# Substitutions in a nanobody against an ArsR family regulator

The target is an ArsR family transcriptional regulator, possibly just one domain of it. The site considered here is mostly helical, with a small contribution from strands.

Target sequence: MIVVPDKTMKLKYSIIGAGSRILKELDTPQTVSSLWEKVRHSDEVGTFDKYVLILDFLYALGLIEFKEGLLKKVNKNDKEGQMR

The binder is a 118-residue nanobody (VHH), numbered sequentially along its chain.

Starting nanobody: QVQLQESGGGLVQPGGSLRLSCAASGSTESIKSVGWYRQVPGKERELVATIIGEDIKIFADSARGRFTISRGNAKNTVYLQMNNLKPEDTAVYYCWSRAISDTIIETWGQGTQVTVSS

Predicted starting complex, target first:
């Protein structure tokens, strides 16, 4: 899987940085709304539209999953072999 | 709420090209990710390419360098340009989208057959 930078490296790096911030908050599974409330005031996230882009990015990379109404971080190794 | 309509599949010789189209309609304002999966009978669907927002693109290794993904002028249409097609690209190609709100909803198109025959 390859992520191709296109027009603006600033936007891409901003989403990658914000993605790391969101992954740290997902040490505890939680709803889309709960996570939004924790990160919405971060300069890196800013708006709900950008929050959704970040979630889509993490989802496409296989780093998060949505199960039973909760966002969860995908654990390396011990979850990859038993997921999906 | 969201409907995806695919077109552009068909029969092509190895080395040929096809352009798949996916048109999204309905409540599309929360859709930020649109993409393509493909499925060979008896196997699981696999990601081919996705476009997130305006221009963030993710490709499977099998598609890298041969396929491109783009949005149309109306922004509710996504194209998959497939070049240098190989017999192993033969599959049903599904358009797929994700809408995120207070939950996450994935929508799939009906699928379009791509056949690369030597």
């Amino acid at each position: 899987m390859i992520v191709v930078p296109d027009k603006t490296m600033k936007l891409k790096y901003s989403i990658i940085g914000a993605g790391s911030r969101i992954l740290k908050e997902l040490d505890t599974p939680q709803t889309v709304s709960s996570l939004w409330e924790k990160v919405r005031h971060s300069d890196e996230v800013g708006t709900f539209d950008k929050y959704v882009l970040i979630l889509d990015f993490l989802y496409a990379l296989g780093l998060i999953e949505f199960k039973e109404g909760l966002l969860k971080k995908v654990n390396k190794n011990d979850k990859e072999g038993q997921m999906r | 709420q969201v409907q995806l309509q695919e077109s552009g599949g068909g029969l092509v010789q190895p080395g040929g090209s096809l352009r798949l189209s996916c048109a999204a309609s309905g409540s599309t304002e929360s859709i930020k990710s649109v993409g393509w999966y493909r499925q060979v009978p008896g196997k699981e669907r696999e990601l081919v390419a996705t476009i997130i927002g305006e221009d963030i693109k993710i490709f499977a290794d099998s598609a890298r360098g041969r396929f491109t993904i783009s949005r149309g002028n109306a922004k509710n249409t996504v194209y998959l340009q497939m070049n240098n097609l190989k017999p192993e690209d033969t599959a049903v190609y599904y358009c797929w989208s994700r809408a995120i709100s207070d939950t996450i909803i994935e929508t799939w198109g009906q699928g379009t057959q791509v056949t690369v025959s030597s």

Every structure and outcome here is computed, and none rests on a binding measurement. The starting nanobody has no reliably predicted placement on the target. Each design makes one substitution in the best sequence so far, called the working design, and is compared with it.

## Positions across the CDR loops

The Phe59→Tyr variant, altered in CDR2, is predicted to perform on par with the working design. The substitution adds a hydroxyl to an aromatic ring, but the tyrosine finds no consistent partner on the target. Phe59 stays.

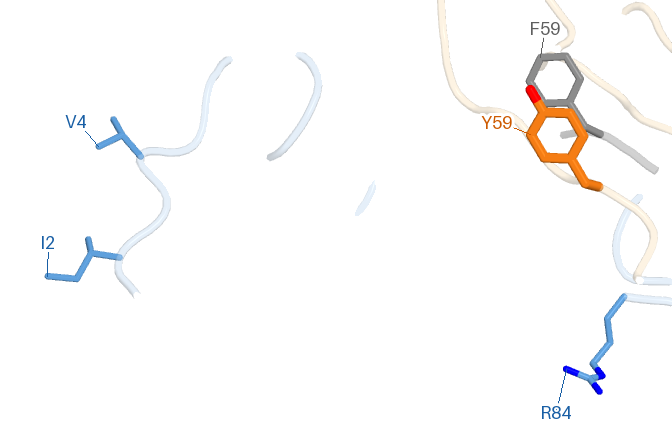
Phe59→Tyr with the target's Ile2, Val4 and Arg84; in the close-ups, the old side chain is gray, the new one orange and target residues blue. In every panel, a dashed line is a polar contact in that particular model; a bond that most other predictions lack is treated as absent in the text.

Carrying Ser30→Gln in CDR1, the nanobody is expected to bind much like the working design. Glutamine offers a longer polar side chain, yet it makes no lasting contact with the target. Ser30 is retained.

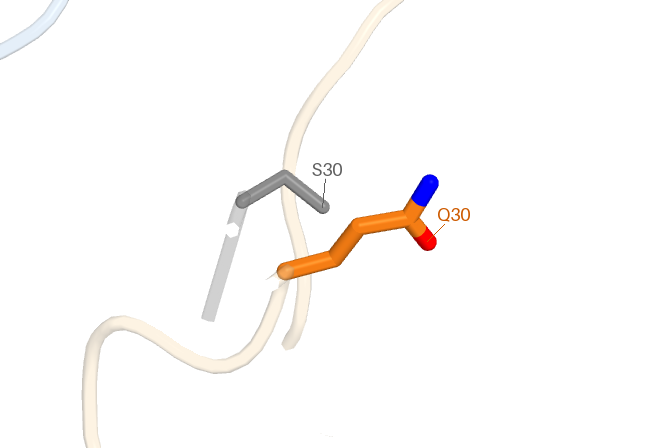
Ser30→Gln, with no target residue near enough to be drawn.

Ile104→Trp in CDR3 is predicted to benefit binding. Where there was no dependable placement before, the tryptophan now lies against the target's Val32, Leu55, Tyr59, Phe66 and Leu71. Its broad indole ring probably covers this hydrophobic patch well enough to anchor the nanobody. This variant becomes the working design.

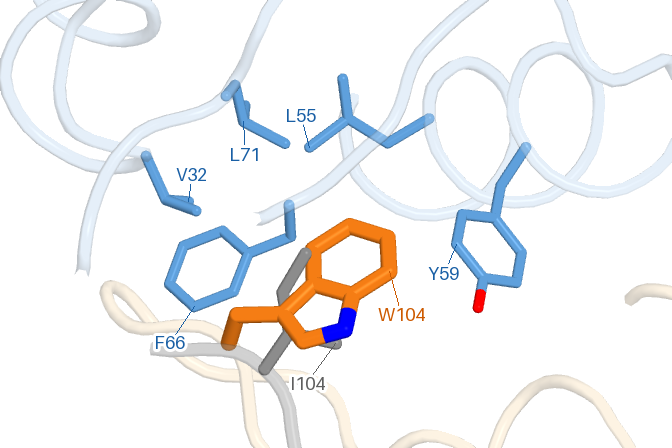
Ile104→Trp with the target's Val32, Leu55, Tyr59, Phe66 and Leu71.

## Around the target's Asp56

Modelling places Ser33→Asp, in CDR1, far below the working design. The binder's Ser33 sits against the target's Asp56 and hydrogen-bonds to it, whereas the variant has no trustworthy pose. Putting one carboxylate beside another plausibly turns an attraction into a repulsion. The serine stays.

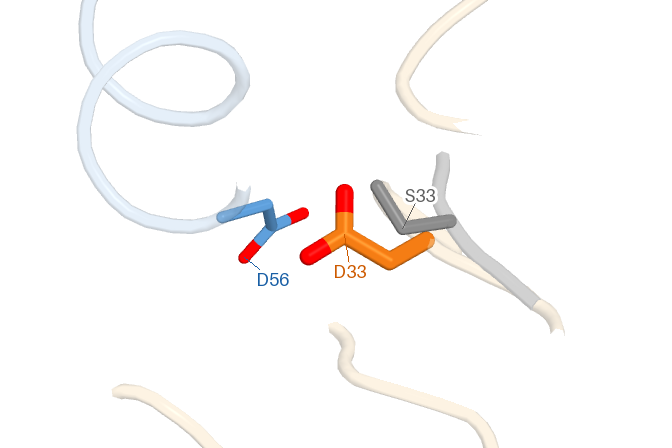
Ser33→Asp beside the target's Asp56, with the variant laid onto the earlier design's pose.

For Arg98→Tyr in CDR3, we'd expect much weaker binding than the working design's. Arg98 rests on the target's Asp56 and forms a salt bridge with it. Tyrosine is uncharged and cannot make that bridge, which may be part of why the complex is no longer modelled with confidence. Arg98 is kept.

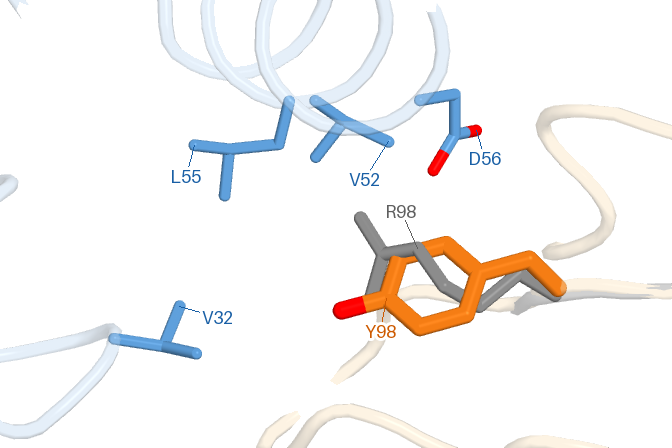
Arg98→Tyr laid onto the earlier design's pose, with the target's Val32, Val52, Leu55 and Asp56.

## Along CDR3

With Thr103→Met, binding is expected to decrease relative to the working design. Thr103 only grazes the target's Val32, yet the methionine variant has no settled placement. So light a contact does not explain the loss, though the short, branched threonine might help shape the loop beside Trp104. It remains in place.

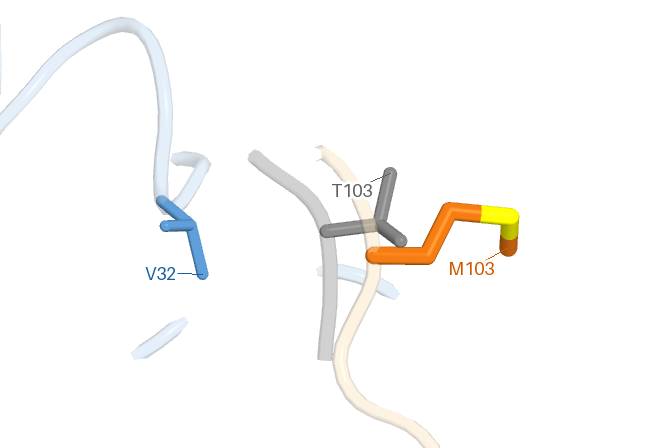
Thr103→Met with the target's Val32.

The Ser101→Ile variant is predicted to perform worse than the working design. Ser101 brushes the target's Val32, Phe48 and Val52, while isoleucine keeps only a faint contact with Phe48. The extra hydrophobic bulk gains no packing, perhaps because a branched side chain fits this part of the loop poorly. Ser101 stays.

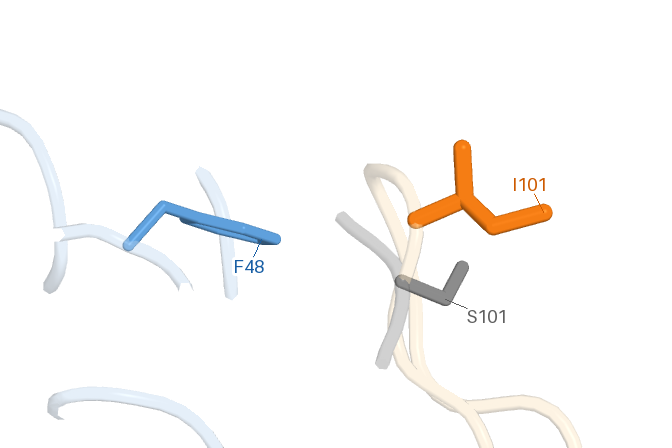
Ser101→Ile with the target's Phe48.

Carrying Trp104→Leu, the nanobody is expected to bind far worse than the working design. The tryptophan spans the target's Val32, Leu55, Tyr59, Phe66 and Leu71, and with leucine the pose becomes uncertain. Leucine is hydrophobic too, so the patch seems to need the size or flat shape of the ring. Trp104 is retained.

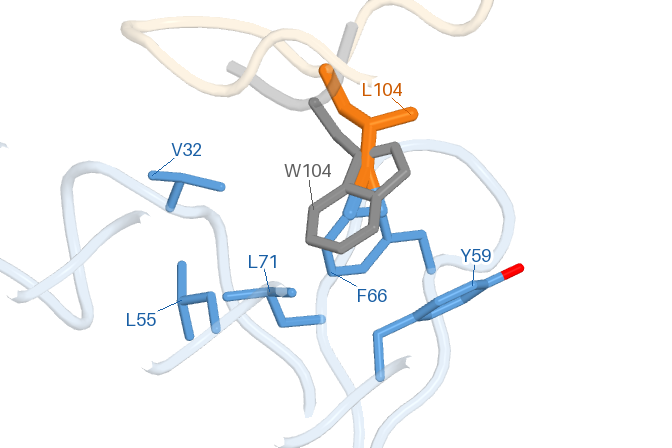
Trp104→Leu with the target's Val32, Leu55, Tyr59, Phe66 and Leu71.

## The CDR2 side of the interface

Ile58→Gln is predicted to be strongly detrimental to binding. Ile58 nestles against the target's Phe57 and Leu61, and the glutamine variant cannot be placed reliably. An amide would give up hydrogen bonds with water on meeting these nonpolar side chains, a likely reason for the loss. Ile58 stays.

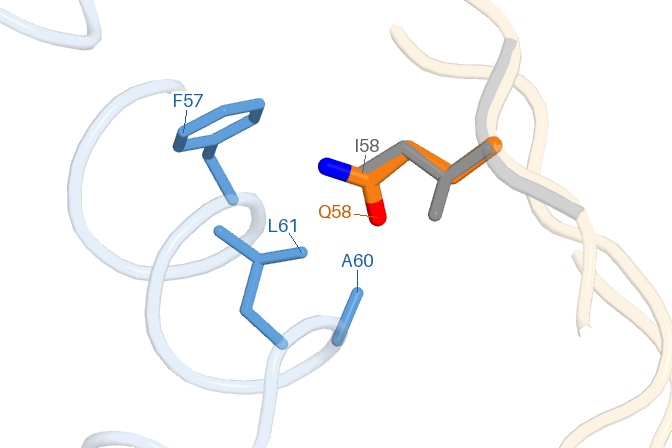
Ile58→Gln laid onto the earlier design's pose, with the target's Phe57, Ala60 and Leu61.

Modelling puts Asp55→Gln below the working design. The binder's Asp55 makes only glancing contact with the target's Thr8, and the variant lacks a convincing pose. That contact says little about the cause, although the negative charge may suit a target segment that carries several lysines. Asp55 is kept.

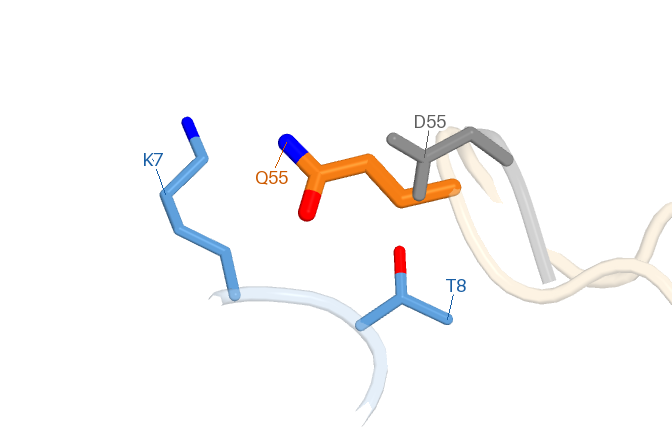
Asp55→Gln with the target's Lys7 and Thr8.

## CDR1 and CDR3 against the helical face

For Lys32→Ser in CDR1, we'd expect stronger binding than the working design's. The lysine merely skims the target's Asp49 and Leu53, with no salt bridge despite its charge. Serine instead hydrogen-bonds to the target's Asp56, joining the binder's Ser33 and Arg98 around that residue. A short, well-placed donor appears more useful here than a long, flexible cation. Ser32 is carried into the working design.

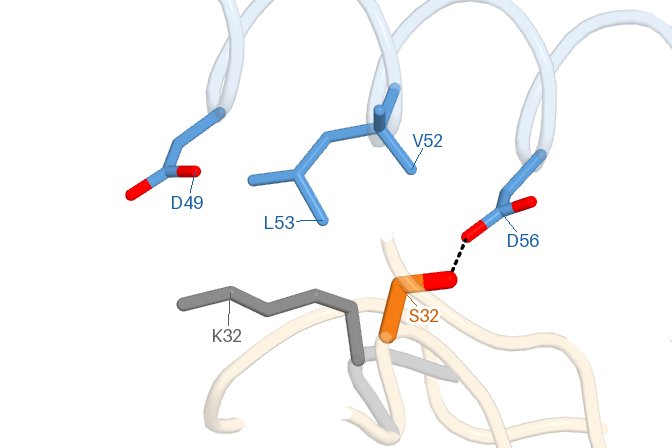
Lys32→Ser with the target's Asp49, Val52, Leu53 and Asp56.

With Asp102→Ser in CDR3, binding is expected to increase over the updated working design. The aspartate has only marginal contact with the target's Val32, Ser33 and Phe48. The serine variant makes a backbone hydrogen bond to the target's Ser33, and the binder's Ile100 gains packing against the target's Asp49. Removing a charge from these largely nonpolar surroundings may let the loop settle closer. Ser102 joins Ser32 and Trp104 in the working design.

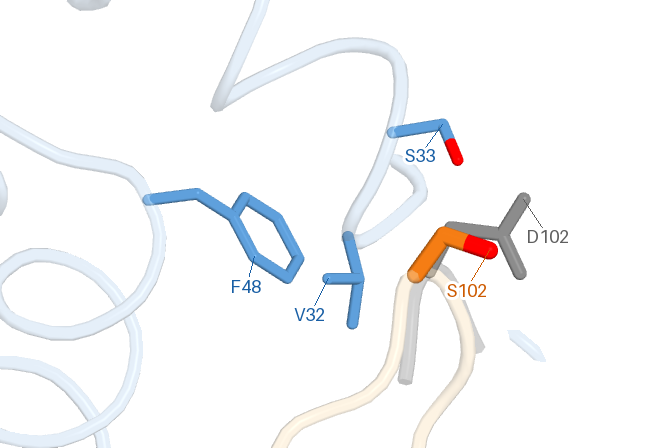
Asp102→Ser with the target's Val32, Ser33 and Phe48.

The Arg98→Lys variant is predicted to perform far worse than the working design. Like arginine, lysine lies against the target's Asp56 and forms the salt bridge, so the local contacts do not explain the drop. Elsewhere, the binder's Asp55 loses its packing on the target's Thr8, and Ile100 its packing on Asp49. Since tyrosine also fares badly, the position seems to need arginine's flat guanidinium group and reach as well as its charge. Arg98 stays.

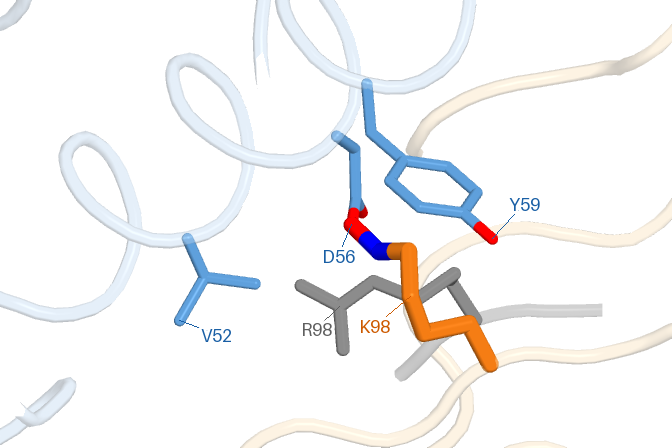
Arg98→Lys with the target's Val52, Asp56 and Tyr59.

Carrying Ile100→Trp in CDR3, the nanobody is expected to bind worse than the working design. Ile100 lies on the target's Phe48, Asp49 and Val52. Tryptophan keeps Phe48 and Val52 and reaches Val32 in place of Asp49, but the pose shifts. The binder's Trp104 leaves Val32, packs against the target's Leu55 and Asp56, and hydrogen-bonds to the latter. Meanwhile, the Arg98 salt bridge and the Ser102 backbone hydrogen bond both disappear. The larger ring apparently displaces more useful interactions than it creates, and Ile100 is retained.

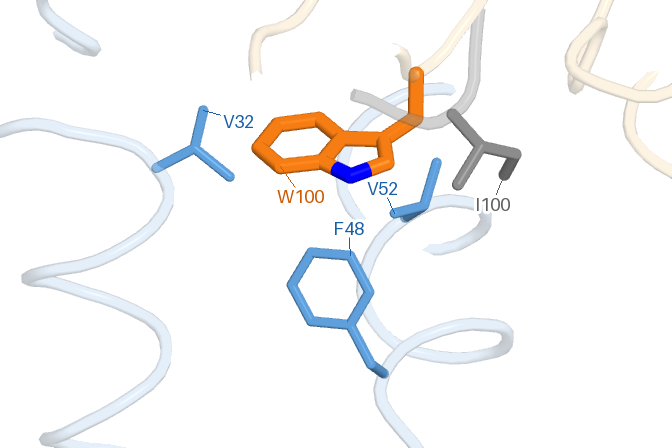
Ile100→Trp with the target's Val32, Phe48 and Val52, the old binder laid onto the new pose.

Trp104→Ile, which restores the starting residue, is predicted to be very detrimental to binding. Isoleucine still meets the target's Val32, Phe66 and Leu71, but loses Tyr59, and the nanobody shifts. Its Arg98 now packs against the target's Tyr59, and its Ile100 against Leu55. However, the binder's Trp96 comes off Tyr59, and its Leu47 and Ile58 come off Ala60. The tryptophan therefore seems to position the wider interface, even with both new serines present, and it stays.

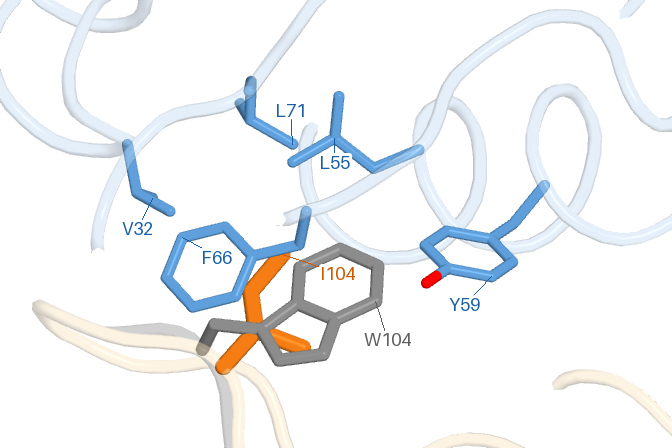
Trp104→Ile with the target's Val32, Leu55, Tyr59, Phe66 and Leu71.

## Nonpolar contacts from CDR2 and CDR3

Modelling places Ile56→Leu, in CDR2, about level with the working design. Both isomers rest against the target's Lys12, presumably along its hydrocarbon stretch, where the position of the branch seems to matter little. The working design keeps Ile56.

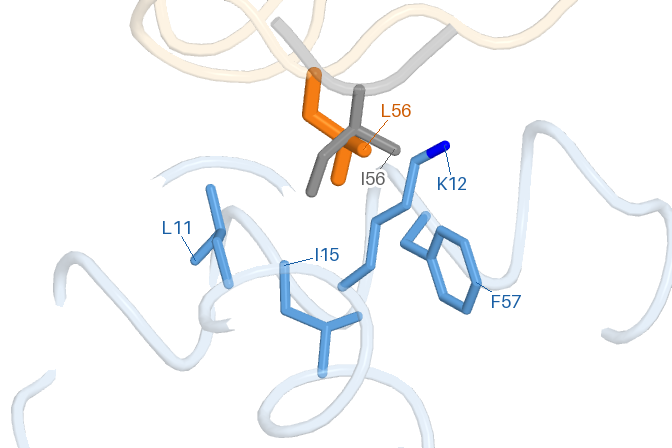
Ile56→Leu with the target's Leu11, Lys12, Ile15 and Phe57.

For Trp104→Gln, we'd expect far weaker binding than the working design's. Tryptophan covers the target's Val32, Tyr59, Phe66 and Leu71, while glutamine leaves the complex without a dependable pose. Taken with isoleucine and leucine, this suggests that smaller side chains, polar or not, cannot fill the patch. Trp104 remains.

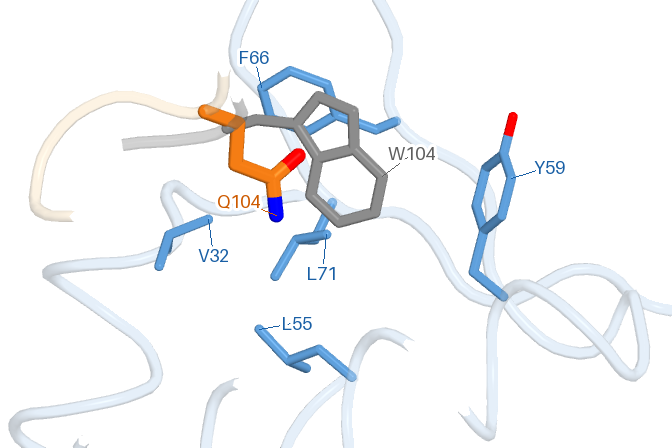
Trp104→Gln with the target's Val32, Leu55, Tyr59, Phe66 and Leu71.

With Ile100→Val, binding is expected to stay about level with the working design. Valine holds on to the target's Phe48 and Val52 but no longer packs against Asp49, so that contact probably contributes little. The position appears to tolerate slight trimming better than the bulk of tryptophan. Ile100 is kept.

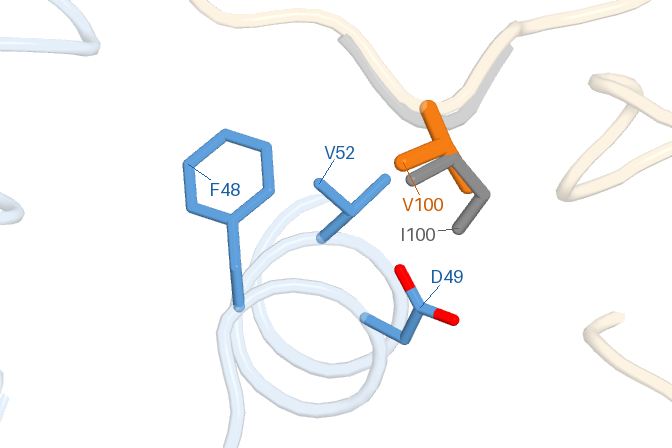
Ile100→Val with the target's Phe48, Asp49 and Val52.

## The whole interface

The best design overall carries Lys32→Ser, Asp102→Ser and Ile104→Trp. It is predicted to bind far better than the starting nanobody, and its interface is modelled with confidence.

Final nanobody: QVQLQESGGGLVQPGGSLRLSCAASGSTESISSVGWYRQVPGKERELVATIIGEDIKIFADSARGRFTISRGNAKNTVYLQMNNLKPEDTAVYYCWSRAISSTWIETWGQGTQVTVSS

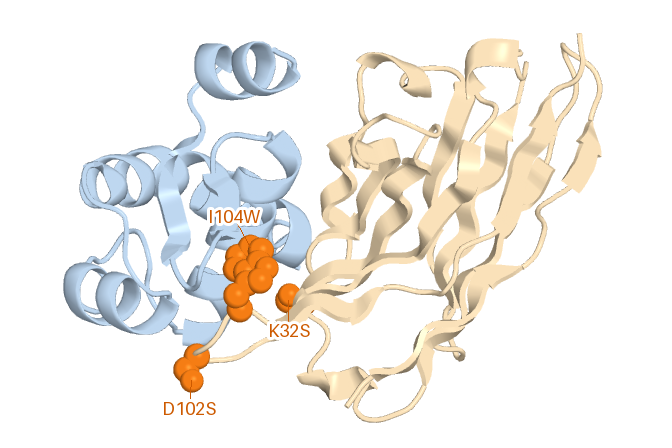
The whole final complex, with the target pale blue, the binder pale orange and side chains that differ from the start as orange spheres.

The predictions favor a large aromatic anchor at binder position 104, where tryptophan covers the target's Val32, Tyr59, Phe66 and Leu71. They also favor surrounding the target's Asp56 with hydrogen bonds from serines at binder positions 32 and 33 and a salt bridge from arginine at 98. At 102, a small, neutral serine is preferred, with a backbone hydrogen bond to the target's Ser33.

Moderate nonpolar side chains suit the surrounding surface: isoleucine or valine at binder position 100 for the target's Phe48 and Val52, isoleucine at 58 for Phe57 and Ala60, and isoleucine or leucine at 56 for Lys12. The binder's Ile52, Trp96 and framework Leu47 also pack against the target, though their importance is untested.

The predictions argue against a smaller residue at binder position 104, an acid at 33 or 102, lysine at 32, and even the conservative lysine at 98. They likewise disfavor glutamine at 55 or 58, and the added bulk of tryptophan at 100, isoleucine at 101 or methionine at 103.